Target, an HD domain-containing protein from Helcococcus: MDIKKVEAYVKNKLEADKTGHDYQHIKRVVNNCKKIYENMSISDEDKNIIISAALVHDLIDYKLVDDIEKEKNKLIGLLEESNYKDSQIKEIIYIIENMSFSANIDGKKELSLLGKIVQDADRLDAIGAIGIARTFYYGGSKGHHMYDDLNKNQVRDLNKEEYLKGSTVIDHFYEKLLKIKDLMNTKEGLKITEERHKFMEEYLDNFYREVE

Starting design, a 75-residue minibinder: MKTDAERFREVYAAIKDMSYKEKARILKELIADPDVPPLLRLAFARLLDDFEFEKDQGIDGADEVAEELADVLDS

All structures and binding effects here are computed predictions, not measurements.

## Round 1

Q: What comes of making K23L in the binder's helix 2, with R46N and E52Y in helix 3?

A: The modelled interface deteriorates sharply, leaving no reliable pose. In the starting design, R46 forms a salt bridge with target E175 and hydrogen-bonds to the Y163 backbone, E52 pairs with target K142, and K23 only grazes target Y62. Neutral replacements cannot keep those salt bridges, a possible cause of the decline. The starting design remains the incumbent.

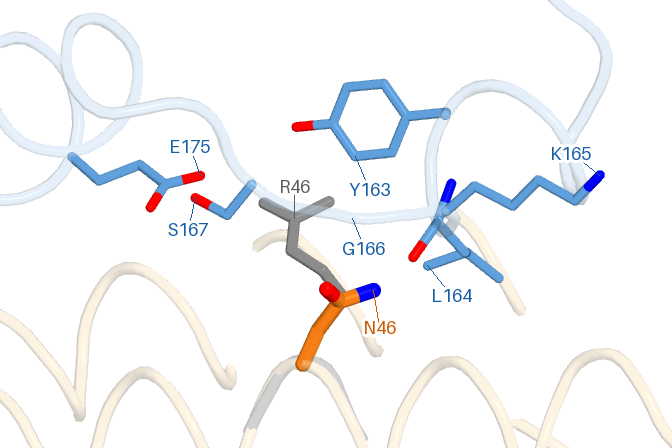
R46N overlaid on the earlier pose near target Y163, L164 and E175, with the old side chain gray, the new one orange and target residues blue. These views use one predicted model apiece and draw its polar contacts as dashes; only those that persist from model to model count as bonds in the text.

## Round 2

Q: How does L73K, near the end of helix 4, fare alone?

A: It is expected to reduce affinity, and its placement on the target becomes uncertain. L73 hydrogen-bonds to target K160 only through its backbone, which lysine could also do, so the contacts do not explain the result. The mutation is dropped.

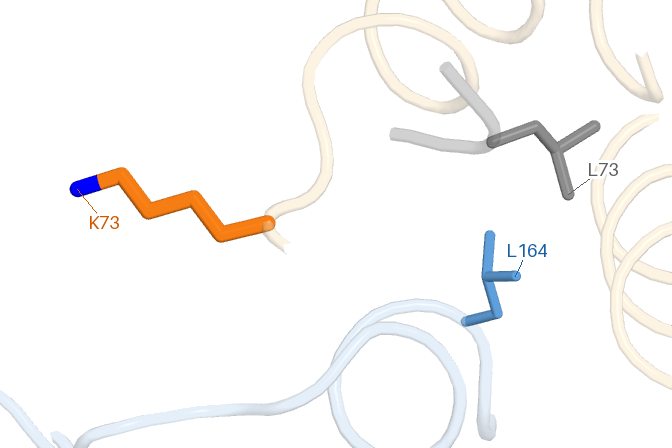
L73K overlaid on the earlier pose beside target L164.

## Round 3

Q: What if helix 3 takes D50E, D56P and Q57L?

A: The trio is inferior by the score and is set aside. E50 keeps the salt bridge to target K176. P56 trades backbone hydrogen bonds with target G20 and H21 for one with R134, while L57 rests against R134 without glutamine's hydrogen bonds. Binder F53 also loses packing on target T135 and K176, so proline may be distorting the helix end.

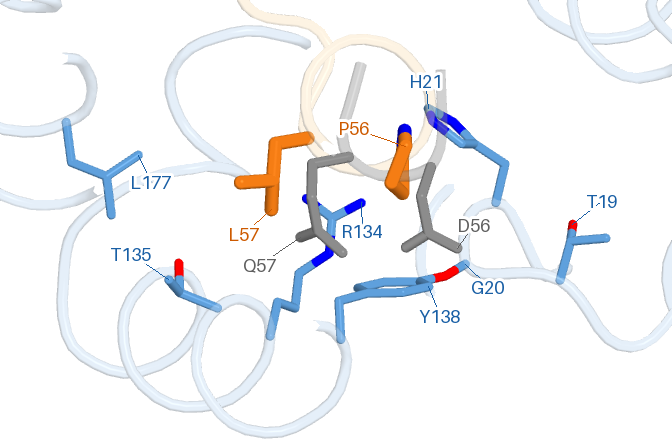
Q57L and D56P with target G20, H21, R134 and Y138.

## Round 4

Q: And Q57M by itself, at the end of helix 3?

A: This mutation is predicted to boost binding. Methionine gives up glutamine's side-chain hydrogen bonding to target R134 but keeps the backbone bond and the packing. It also reaches target A126, which binder I59 stops touching. A flexible, nonpolar chain apparently suits this spot, and M57 enters the incumbent.

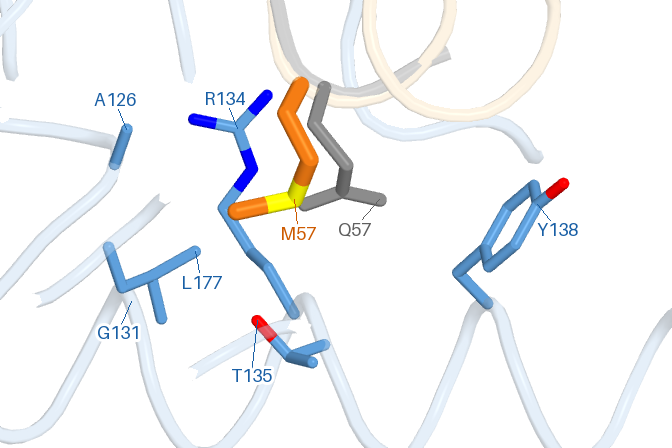
Q57M among target A126, G131 and R134.

## Round 5

Q: How does helix 3 respond to L39V, A43F, D49Y and E54W?

A: Together they are expected to hurt badly, and no trustworthy pose emerges. In the incumbent, L39 lies against target K160, E161 and L164, and A43 just brushes L164. D49 hydrogen-bonds to target Y138, H144 and S167, and E54 pairs with K176. The new aromatic rings may crowd the interface and displace these polar contacts. None is kept.

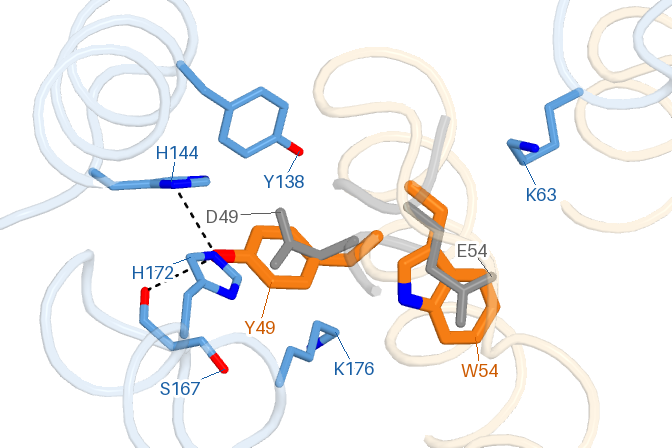
D49Y and E54W with target Y138, H144, S167 and K176.

## Round 6

Q: What does V72M do in helix 4?

A: Predicted binding is essentially unchanged. Methionine packs against target K160, Y163 and L164 just as valine does, suggesting that the site tolerates a longer nonpolar chain without rewarding it. The incumbent keeps V72.

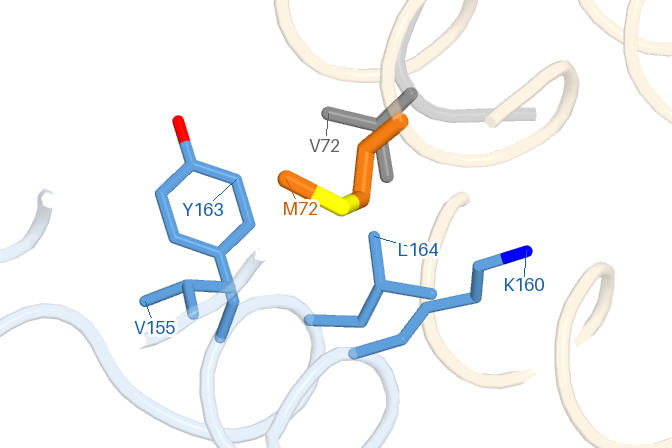
V72M against target K160, Y163 and L164.

## Round 7

Q: What happens when D50Q neutralizes an acid in helix 3?

A: The modelled interface deteriorates. D50 sits near the like charge of target E175 but forms a salt bridge with K176, which glutamine hardly reaches. Binder E54 loses its own bridge to that lysine too. In this setting, the lost attraction seems to outweigh the relief from repulsion, and D50 stays.

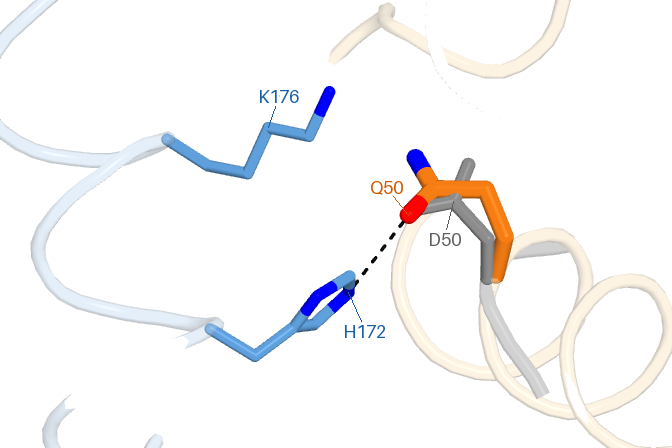
D50Q near target H172 and K176.

## Round 8

Q: What about D60E and G61N in the loop after helix 3, plus E68M and V72S in helix 4?

A: This set is predicted to diminish binding. E60 keeps the salt bridge to target K63 but loses the one to R123, while N61 hydrogen-bonds to target K176 and the E175 backbone. M68 cannot hydrogen-bond to target Y163 as glutamate does, and little S72 lets go of target K160 and L164. The losses plausibly exceed the gains, and the incumbent stands.

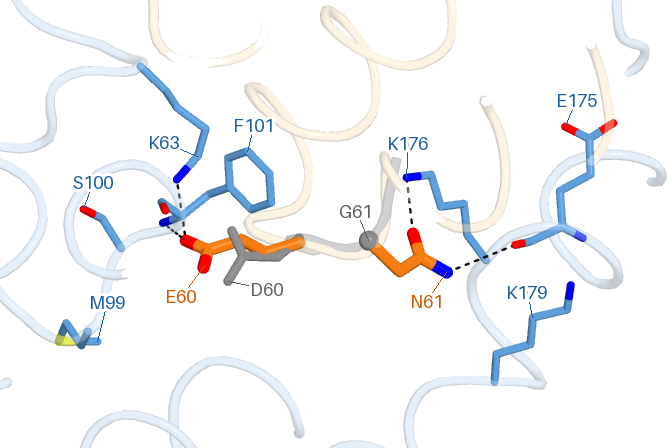
D60E and G61N with target K63, F101, E175 and K176.

## Round 9

Q: Where do R46Y and K55D in helix 3 lead, combined with D60E in the loop?

A: They are expected to enhance affinity, and all join the incumbent. Y46 gives up arginine's salt bridge but hydrogen-bonds to target K152, S167 and E175 and packs against K152, Y163, L164 and G166. Tyrosine's ring and hydroxyl seem well matched to this mixed surface, though its share of the gain is not isolated.

D55 keeps a backbone bond to target H21 but approaches the like charge of target D61. E60 retains the bridge to target R123, loses K63 and touches F101. Binder E68 and V72 also pick up target R156.

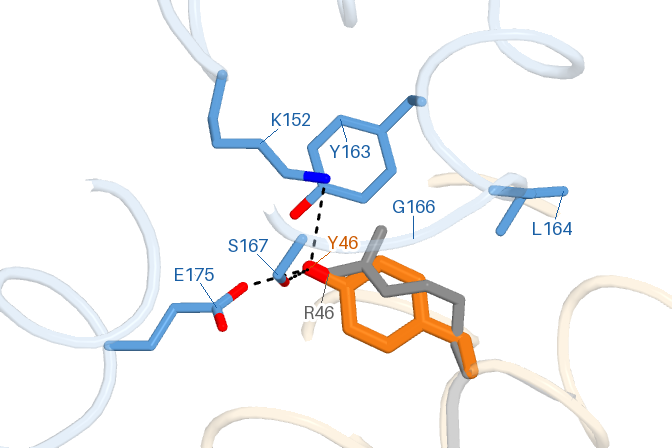
R46Y among target K152, Y163, L164, S167 and E175.

## Round 10

Q: What is the effect of V72T in helix 4?

A: Threonine is inferior to valine by the score. It still lies against target K160, Y163 and L164, but replaces packing on R156 with a hydrogen bond. Since the side chains are similar in shape and methionine was tolerated, the site probably prefers a nonpolar surface. V72 remains.

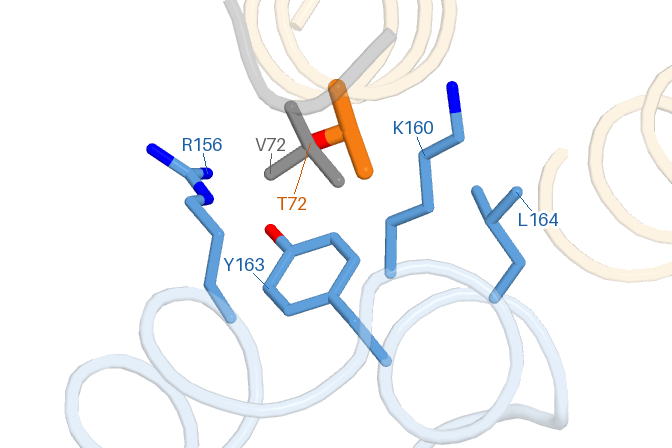
V72T beside target R156, K160, Y163 and L164.

## Round 11

Q: How do L42F and D50Q in helix 3 combine with E60I in the loop and E68D in helix 4?

A: Affinity is expected to fall steeply. F42 extends from target L164 to E161 and K165, and Q50 exchanges the K176 salt bridge for a hydrogen bond to target E175. Uncharged I60 loses the bridge to target R123, and the shorter D68 loses R156 and scarcely meets Y163. The combined loss of charge pairs is a plausible cause, and the set is discarded.

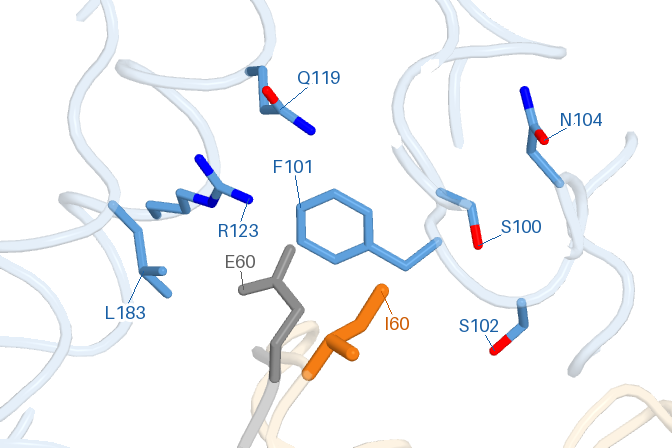
E60I near target F101, S102 and R123.

## Round 12

Q: What follows from A43V, Y46Q and D50K in helix 3, with E64D in helix 4?

A: The variant is far inferior by the score. V43 gains packing on target L164, K50 switches its salt bridge from target K176 to E175, and D64 still pairs with target K179. Q46, however, holds only target L164, surrendering tyrosine's hydrogen bonds to K152, S167 and E175. That may be the main cost, although binder D49 also loses target H144 and E60 loses R123. The incumbent is unchanged.

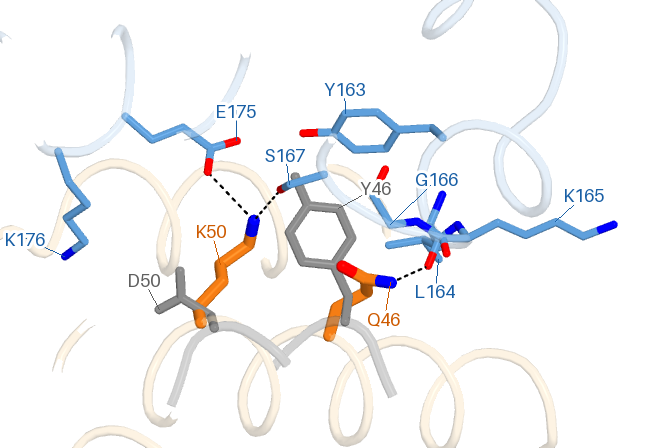
Y46Q and D50K with target L164, S167, E175 and K176.

## Round 13

Q: Suppose helices 2, 3 and 4 receive K21Y, E52Y and V72E, respectively?

A: The combination is predicted to diminish binding greatly, and no dependable pose is found. It removes the acid and base needed for the salt bridges from binder E52 to target K142 and from binder K21 to target D66. It also puts a charge where V72 packs against target Y163 and L164. Any of these could be responsible, and none is carried forward.

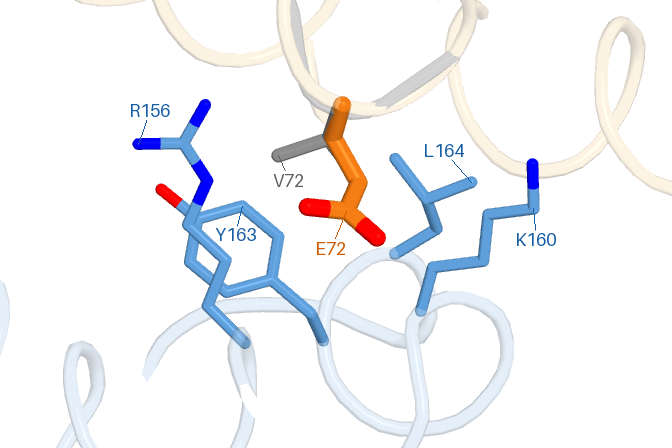
V72E overlaid on the earlier pose near target R156, K160, Y163 and L164.

## Round 14

Q: What results from D50Q and E54G in helix 3, E64D in helix 4 and S75D at the C-terminus?

A: The modelled interface improves, and this variant becomes the incumbent. Q50 hydrogen-bonds to target E175 and packs on K176, while G54 gives up its salt bridge to that lysine. D64 keeps target K179, and D75 trades a backbone bond to target K160 for a salt bridge with R156. Binder D49 gains a hydrogen bond to target H172, though E60 loses R123.

D50Q was expected to hurt alone in round 7, so either its new surroundings suit it or the other mutations compensate.

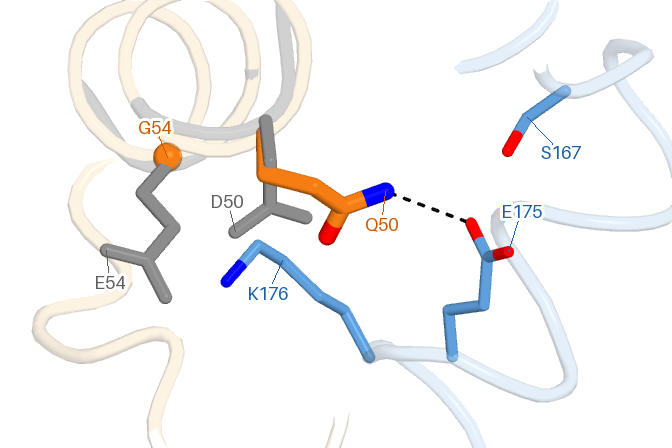
D50Q and E54G near target S167, E175 and K176.

## Round 15

Q: How does the binder take E52W in helix 3, with E68L and V72W in helix 4?

A: These mutations are expected to hurt severely, and the pose can no longer be trusted. They remove the acids that pair with target K142 and R156, and tryptophan may be too bulky for valine's place against target Y163 and L164. Every variant with an aromatic residue at binder position 52 lacks a reliable pose, but each has other changes too. The incumbent holds.

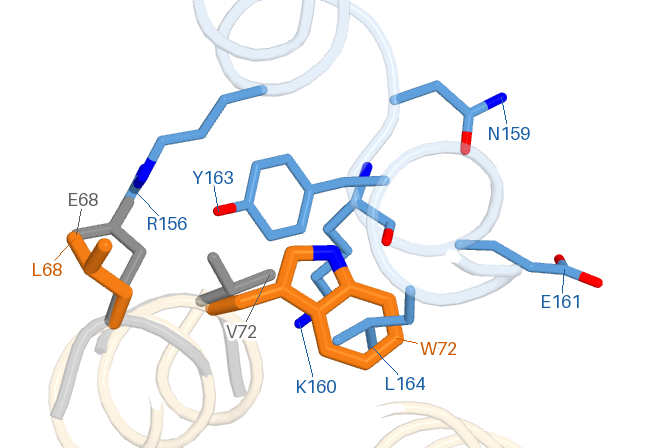
V72W and E68L overlaid on the earlier pose near target R156, K160, Y163 and L164.

## What the predictions favor

The best design comes from round 14 and carries R46Y, D50Q, E54G, K55D, Q57M, D60E, E64D and S75D. It is far superior to the start by the score, and its interface is modelled with confidence.

Final sequence: MKTDAERFREVYAAIKDMSYKEKARILKELIADPDVPPLLRLAFAYLLDQFEFGDDMGIEGADDVAEELADVLDD

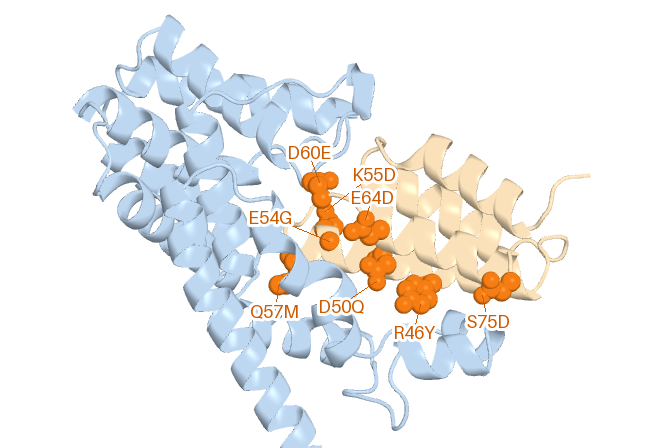
The final complex, with the target pale blue, the binder pale orange and side chains that differ from the start as orange spheres.

The predictions favor a nonpolar center, with binder F53 against target T135, Y138 and L177, M57 against A126 and R134, and I59 against I180. F53 and I59 are never varied, so their importance is inferred from contacts. Binder L39, L42 and V72 cover a second patch around target L164, where position 72 does best with valine or methionine.

Between the patches, the favored binder offers tyrosine at 46 for packing and hydrogen bonds, and aspartate at 49 for target Y138, H144 and H172. Glutamine at 50 is favored only in combination. Acids at binder positions 52, 64, 68 and 75 meet target K142, K179 and R156.

Single mutations argue against lysine at binder position 73 and threonine at 72. Less certainly, the combined changes argue against proline at 56, glutamine at 46, aromatic residues at 49 or 52, shortening or neutralizing E68, and charge or a bulky ring at 72.